Reading a nanobody interface, mutation by mutation

A glycine, the one amino acid with no side chain, lies in a strand of our target, an archaeal PRC-barrel domain protein. Around it are hydrophobic residues and a loop bearing lysines. Here we compare variants of a nanobody modelled against that surface. All structures and binding outcomes are computed predictions, with nothing measured.

Target sequence: MNAEITSLLEQDVYTQKGIYVGRVDDAVLDPDNGVVSGLALGDVNRDLFDSKGKGIVIPYRWVTAVGDIIIIRHLSRNAKAEPKVS

Starting nanobody: QVQLVESGGGLVQAGGSLRLSCAASGSISSLYNAGWYRQAPGKQRELVAAIVGRSYIEYADSVKGRFTISRGNAKNTVYLQMNSLSVEDTAVYYCAAISADKLIIVNNEESYQYWGQGTQVTVSS

The two are predicted to dock like this:
């Protein structure tokens, strides 16, 4: 499994509509069973998130495809809330 | 209902060390995603350290190399080991947490759903 986790590192992340989100700094593991539960992203798109130079963690369930890049579900923007998957 | 309780604060001389603890009770039995924030008088509350999932850790730049966040053997406890303390570290320290299935913007206090009452850390010169 290290090869699969390693293959996620440093990959760029886009939404299904091609909006850049960030780049994978680390895979976040579920502390109980060691499976990937999320992706820690750096270089976060400031138009999407106000991360103030720190990372974000997206739930792994948002990922729809993994290849040369990672694709996540489209983020719908709520005027009063953080982006949510749609 | 979730309750977070901080302990371990107090008065310490510059150069000294303190270890803060945060324990969760109620409907949240695991601190999968937790962090420490602090607020000095007259300043905005700021991130100190966060631990997400098993091992993803972020620190504020001002505490890197001096502070260590860790998880206790029990899943409901998180610690902050603070070494080489200076007067700049004087603040109320808050434990904060969010459920495992949510987006976490590590340096955004609005991501955190649960907050403790805070524990005072005072560093004398």
């Amino acid at each position: 499994m290290n090869a699969e986790i390693t293959s996620l590192l440093e990959q760029d992340v886009y939404t299904q509509k091609g909006i850049y989100v960030g780049r994978v700094d680390d895979a976040v593991l579920d502390p109980d069973n060691g499976v990937v539960s999320g992706l820690a992203l750096g270089d976060v798109n400031r138009d999407l998130f106000d991360s103030k130079g720190k990372g974000i963690v997206i739930p792994y369930r948002w990922v729809t495809a993994v290849g040369d890049i990672i694709i996540i579900r489209h983020l719908s923007r709520n005027a009063k809330a953080e982006p949510k998957v749609s | 209902q979730v309750q977070l309780v901080e302990s371990g604060g107090g008065l310490v001389q510059a150069g000294g060390s303190l270890r803060l603890s945060c324990a969760a009770s109620g409907s949240i039995s695991s601190l999968y995603n937790a962090g420490w924030y602090r607020q000095a008088p007259g300043k905005q509350r700021e991130l100190v350290a966060a631990i997400v999932g098993r091992s993803y850790i972020e620190y504020a730049d001002s505490v890197k190399g001096r502070f260590t966040i860790s998880r206790g053997n029990a899943k409901n406890t998180v610690y902050l080991q603070m070494n080489s303390l200076s007067v700049e570290d004087t603040a109320v320290y808050y434990c904060a947490a969010i459920s495992a299935d949510k987006l976490i913007i590590v340096n955004n206090e609005e991501s955190y759903q649960y907050w403790g009452q805070g524990t005072q850390v005072t560093v004398s010169s």

Residues are numbered sequentially along each chain, without an antibody numbering scheme. In the starting model, the nanobody's CDR3 loop runs beside the strand holding target G55, I56 and V57, while CDR2 and CDR1 meet the neighbouring surface. Each trial mutates the reference, meaning the best design so far, and is compared with it.

We begin in CDR3, where binder I105 rests against target S51, I56 and E82. Claim: the I105->V variant is a better predicted binder than the reference. Agree or disagree?

Result: Disagree; it is predicted to bind worse, so I105 stays. The variant cannot be placed reliably on the target. Valine is one carbon smaller and may fill this space less well.

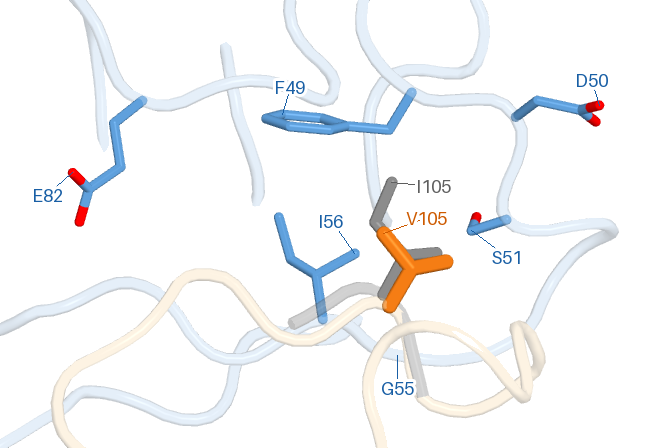
The I105->V site near target S51, I56 and E82, with the old side chain in gray, the new one in orange and target residues in blue. In every panel, a dashed line is a polar contact in that particular model; the discussion ignores those that don't recur across predictions.

Further along CDR3, binder N107 leans on target K54. With N107->G, is predicted binding tightened or loosened?

Result: Seemingly neither, and the reference stands. Glycine makes no lasting contact, and the salt bridge from binder D61 to target K54 also goes, suggesting that neither interaction is essential here.

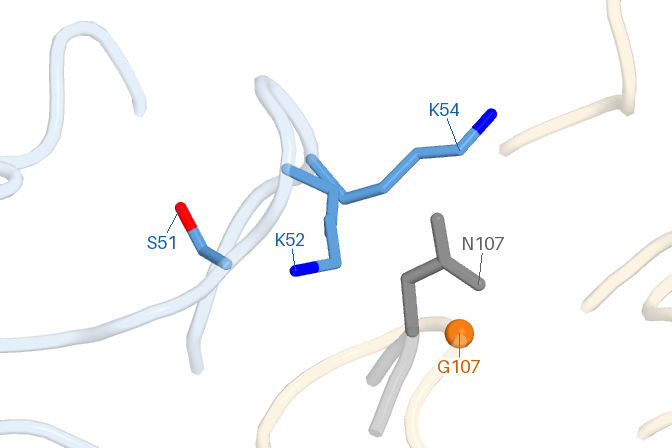
The N107->G site with target S51, K52 and K54.

Binder V106, also in CDR3, lies against target G55, and their backbones share a hydrogen bond. Is this binder improved by V106->G?

Result: It appears not; predicted binding worsens greatly, and V106 stays. No dependable model of the complex emerges. Glycine can still form backbone hydrogen bonds, so the likelier costs are lost packing and a floppier loop.

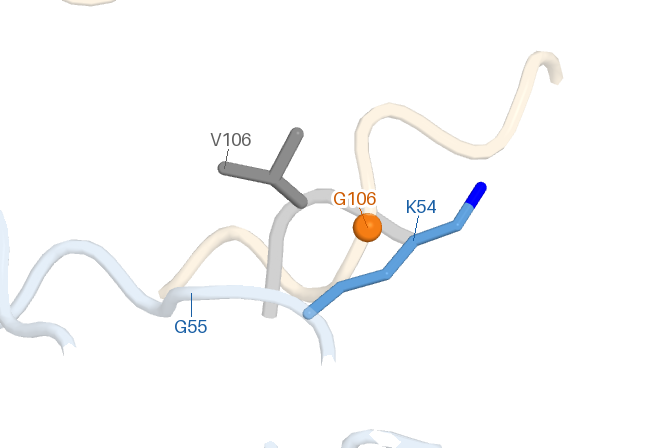
The V106->G site with target K54 and G55.

Binder R54 in CDR2 has no stable partner on the target, and binder N108 in CDR3 only grazes target E82. Does R54->G/N108->D help or hurt?

Result: It hurts predicted binding, and both mutations are dropped. The variant's placement is uncertain. Glycine could loosen CDR2, or aspartate could repel target E82, but this trial cannot separate the two.

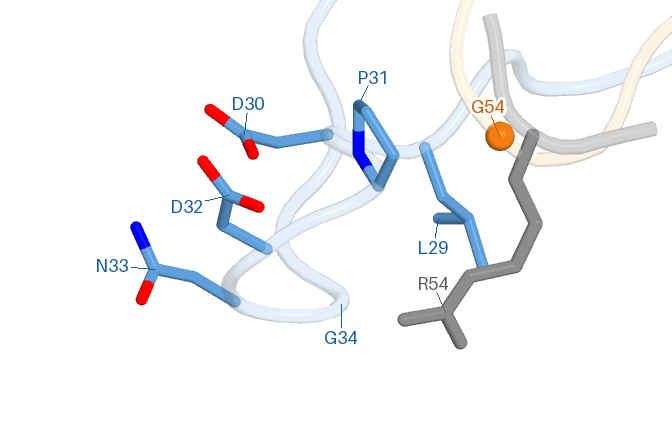
The R54->G site with target residues L29 through G34.

Back to binder V106, which covers target G55 and bonds to its backbone. What happens to binding if we go with V106->F?

Result: It is predicted to improve greatly, and this variant becomes the reference. Phenylalanine spreads across target G55, I56 and V57, though the backbone hydrogen bond is no longer seen. Binder N107 shifts from target K54 to K52, and binder V52 leaves target V57. A glycine leaves its backbone exposed, and a broad, flat ring probably covers that surface better than valine can.

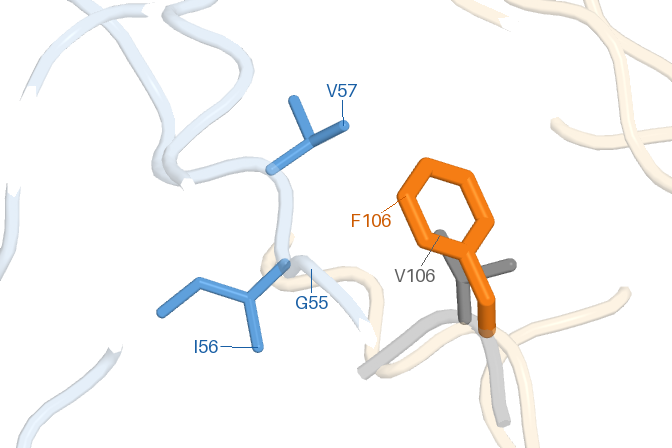
The V106->F site with target G55, I56 and V57.

In CDR2, binder S55 hydrogen-bonds to target D26 through both backbone and side chain. Binder E58 touches target K54 and bonds to the backbone of target G55. Is S55->T/E58->S likely to hurt the interaction?

Result: Yes, the prediction is that it hurts badly, so the reference holds. There is no trustworthy structure to inspect. Threonine's extra methyl might disturb the bonds to target D26, and serine might fall short of glutamate's partners, but neither is tested alone.

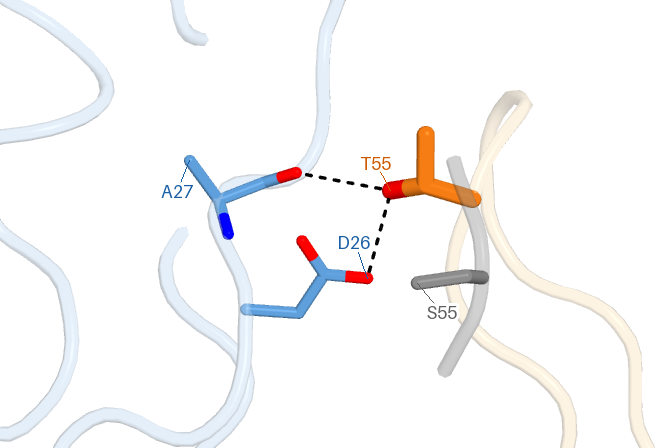
The S55->T site with target D26 and A27.

Binder I57 in CDR2 makes no consistent target contact, while binder D101 in CDR3 forms a salt bridge with target R61. Claim: I57->T/D101->P gives a better predicted binder than the reference. Agree or disagree?

Result: Agree, it is predicted to bind better, and both mutations carry forward. T57 remains out of contact, and the backbone of P101 hydrogen-bonds to target R61. Binder R54 gains a backbone pairing with target L29, binder V52 returns to target V57, and binder Y32 moves from target P31 to V28. Binder Y56 and E58 lose packing against target D25 and K54, respectively. Proline may stiffen CDR3 in a useful shape, though the credit belongs to the pair.

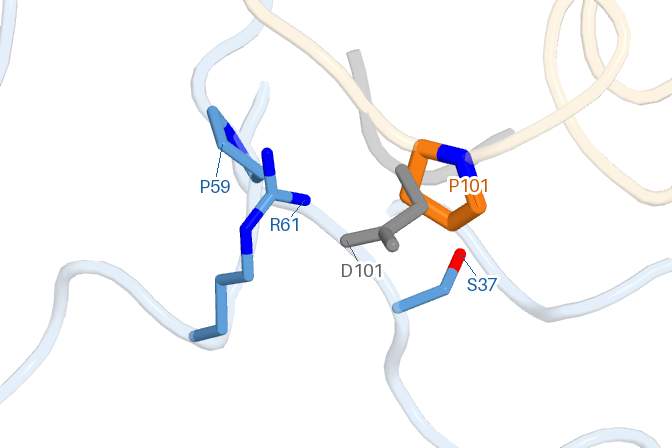
The D101->P site with target S37, P59 and R61.

The ring of binder Y56 in CDR2 lies across target D26, V28 and A40. With Y56->K, is predicted binding tightened or loosened?

Result: Loosened, by the look of the prediction, so Y56 stays. Lysine reaches the same three residues, and binder Y32 adds contact with target S37. A positive charge near an aspartate sounds attractive, but a flexible chain probably covers the valine and alanine less well than a ring.

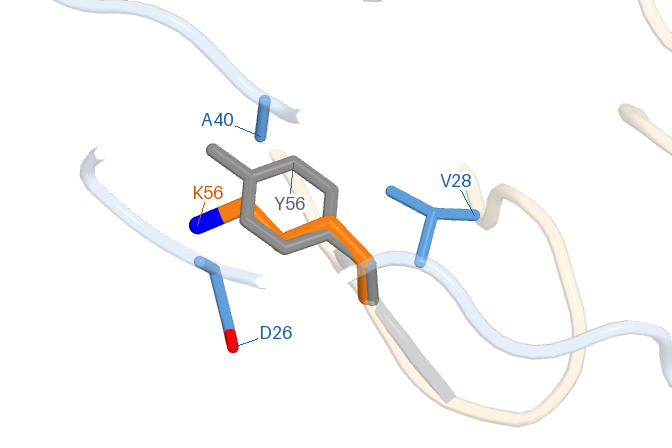
The Y56->K site with target D26, V28 and A40.

In CDR3, binder F106 now sits on target G55 and V57, and binder N108 hydrogen-bonds to target E82. Is this binder improved by F106->A/N108->D?

Result: It appears not; predicted binding is far worse, and the reference is unchanged. The model settles on no reliable arrangement. A penalty for losing the ring would fit the earlier trials at binder position 106, although placing an acid near target E82 may also contribute.

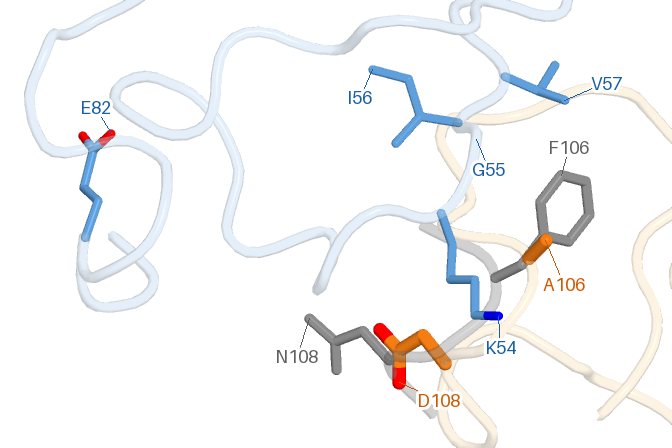
The F106->A/N108->D sites with target K54, G55, I56, V57 and E82.

Binder E58 in CDR2 now only brushes target K54 and G55. Does E58->A help or hurt?

Result: Neither, as computed, so the reference keeps E58. Alanine has no persistent contact with the target, which suggests that the glutamate adds little in this design.

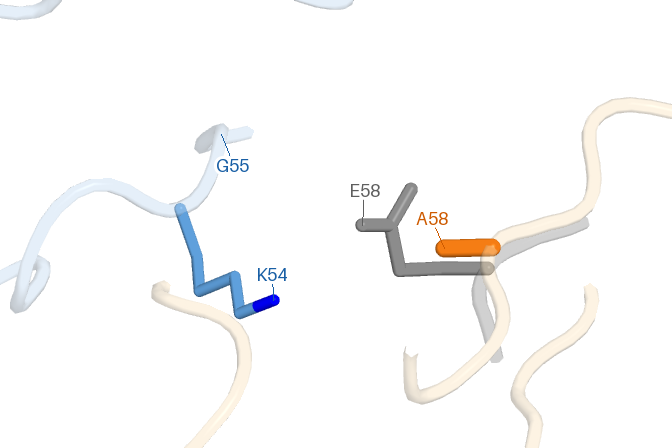
The E58->A site with target K54 and G55.

Binder A34 in CDR1 has no regular target partner. Binder R54 in CDR2 rests on target L29 and pairs with it backbone to backbone. What happens to binding if we go with A34->M/R54->H?

Result: It improves in the prediction, and both mutations join the reference. H54 keeps both interactions with target L29, and M34 stays out of contact. Binder V52 loses target V57, and binder K75 loses its salt bridge to target D32. These contacts do not explain the gain, and either mutation could be responsible.

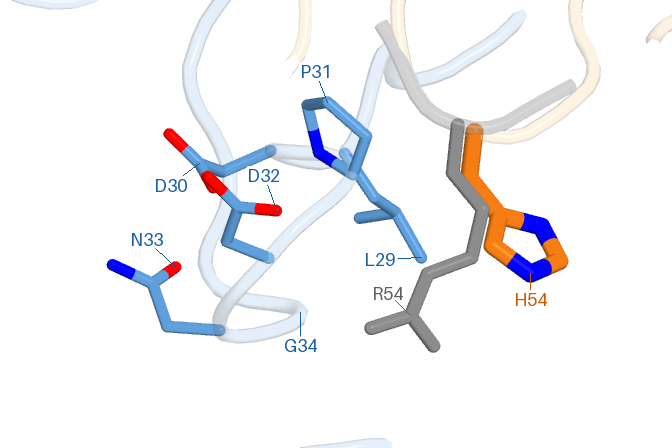
The R54->H site with target residues L29 through G34.

In CDR3, binder I104 presses against target V57 and shares a backbone hydrogen bond with it, while binder E110 has no settled contact. Is I104->M/E110->F likely to hurt the interaction?

Result: Yes, predicted binding falls sharply, and neither mutation is kept. M104 preserves the same interactions, and F110 finds no partner. Binder Y32 gains a hydrogen bond to target S37, and binder K64 is no longer close to the like-charged target K54, so the contacts leave the loss unexplained. Perhaps branched isoleucine holds a strand shape better than methionine, or phenylalanine changes how the loop folds.

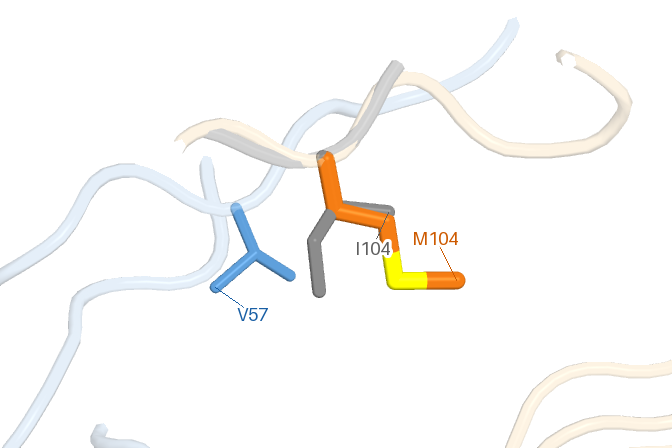
The I104->M site with target V57.

Binder N107 in CDR3 now bonds to the backbone of target S51 and touches target K54. Claim: the N107->E variant is a better predicted binder than the reference. Agree or disagree?

Result: Disagree; predicted binding is about equal, and N107 stays. Glutamate lies against target K52 and K54 but forms no salt bridge, and the hydrogen bond is gone. Water may screen the charges along this loop.

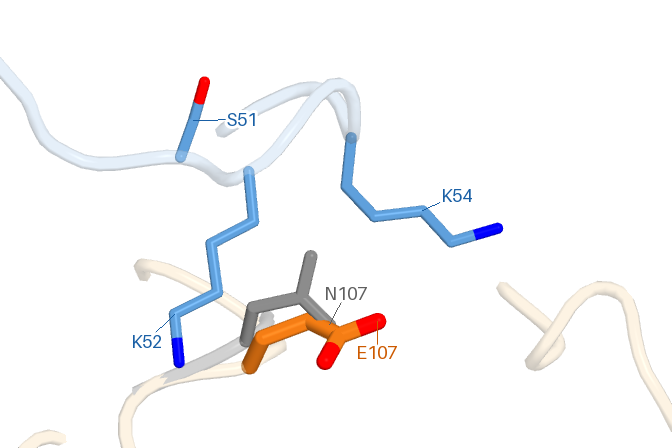
The N107->E site with target S51, K52 and K54.

Binder H54 in CDR2 pairs with and rests on target L29, while binder N107 meets target S51 and K54. With H54->M/N107->Y, is predicted binding tightened or loosened?

Result: Seemingly neither, so the reference stands. M54 keeps the interactions with target L29 and also reaches P31. Y107 lies against target K52 and K54, and binder I105 loses touch with target I56. Both positions look tolerant, though opposing effects could be cancelling.

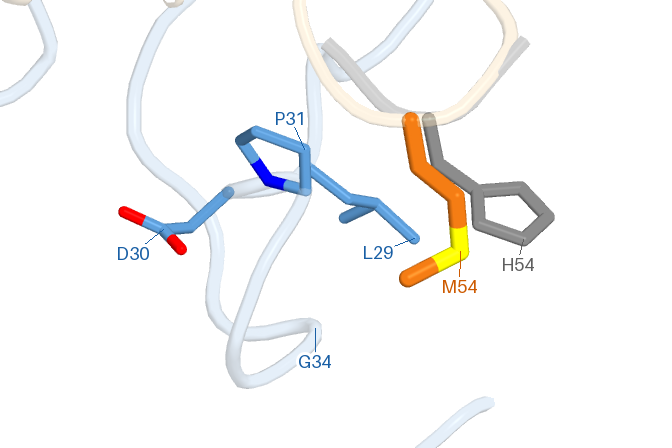
The H54->M site with target L29, D30, P31 and G34.

In CDR2, binder Y56 covers target D26, V28 and A40, and binder E58 now forms a salt bridge with target K54. Is this binder improved by Y56->F/E58->D?

Result: It appears not; predicted binding is much weaker, and the pair is dropped. F56 keeps the same neighbours, the shorter D58 hardly reaches target K54, and binder Y32 gains packing and a hydrogen bond with target S37. The lost salt bridge is an obvious suspect, yet an earlier reference tolerates alanine at 58. The missing tyrosine hydroxyl or a poor fit of aspartate itself may therefore matter.

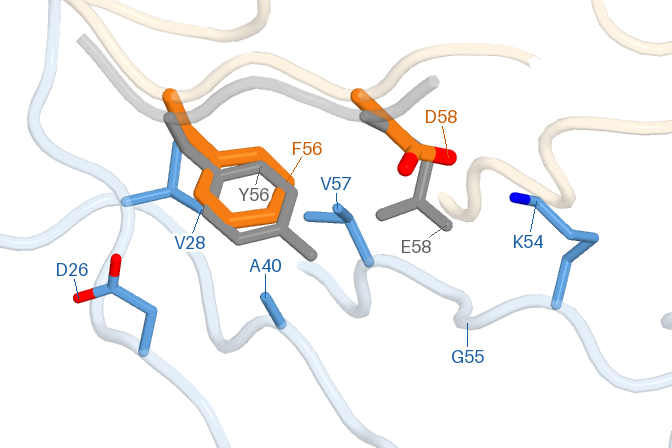
The Y56->F/E58->D sites with target D26, V28, A40, K54, G55 and V57.

The backbone of binder Y59 in CDR2 hydrogen-bonds to target K54, and binder I105 in CDR3 nestles among target F49, S51 and I56. Does Y59->W/I105->P help or hurt?

Result: It hurts predicted binding severely, and the reference stays. No convincing complex is modelled. Proline lacks a backbone NH and fits poorly in strands, so it may disrupt the pairing beside it, although the bulkier tryptophan could share the blame.

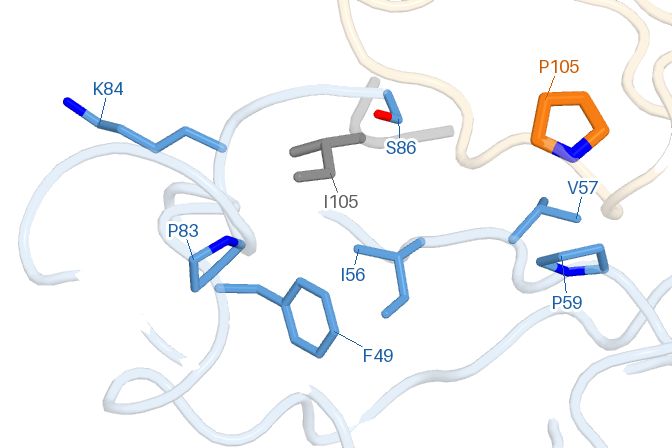
The I105->P site, with the variant laid onto the reference's pose, near target F49, I56, V57 and P59.

The best design overall carries A34->M/R54->H/I57->T/D101->P/V106->F and is predicted to bind far better than the start.

Final nanobody: QVQLVESGGGLVQAGGSLRLSCAASGSISSLYNMGWYRQAPGKQRELVAAIVGHSYTEYADSVKGRFTISRGNAKNTVYLQMNSLSVEDTAVYYCAAISAPKLIIFNNEESYQYWGQGTQVTVSS

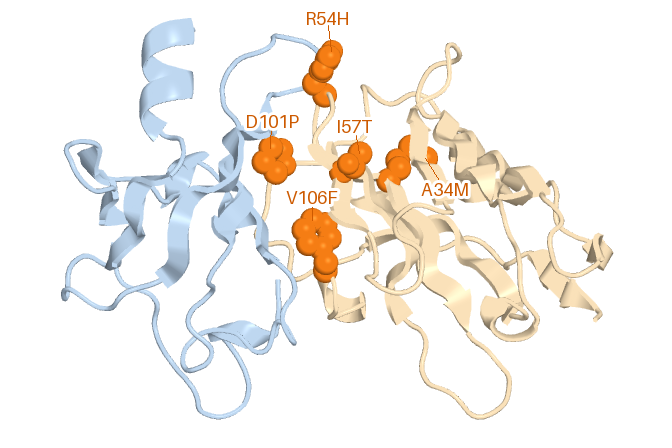
The whole final complex, with the target in pale blue, the binder in pale orange and side chains that differ from the start as orange spheres.

What does this target want from a binder? The predictions favor a hydrophobic CDR3 stretch laid along target G55 to V57. Binder L103 meets target F49, I56 and W62, binder I104 pairs with target V57, and binder I105 fills the space by target F49, S51 and I56. The clearest preference is for an aromatic ring over the target's glycine: at binder position 106, phenylalanine ranks far above valine, and valine far above glycine.

In CDR2, the predictions favor tyrosine at 56 over target D26, V28 and A40, and the best design pairs the backbone of binder position 54 with target L29. Binder T57 with P101, and M34 with H54, are supported only as pairs. Binder position 107 accepts varied side chains, and 58 tolerates alanine in the one setting tested.

The predictions argue against shrinking binder positions 105 or 106 and against putting lysine at 56. With less certainty, because these mutations come in pairs, they also disfavor proline at 105, methionine at 104, threonine at 55 and aspartate at 58 or 108.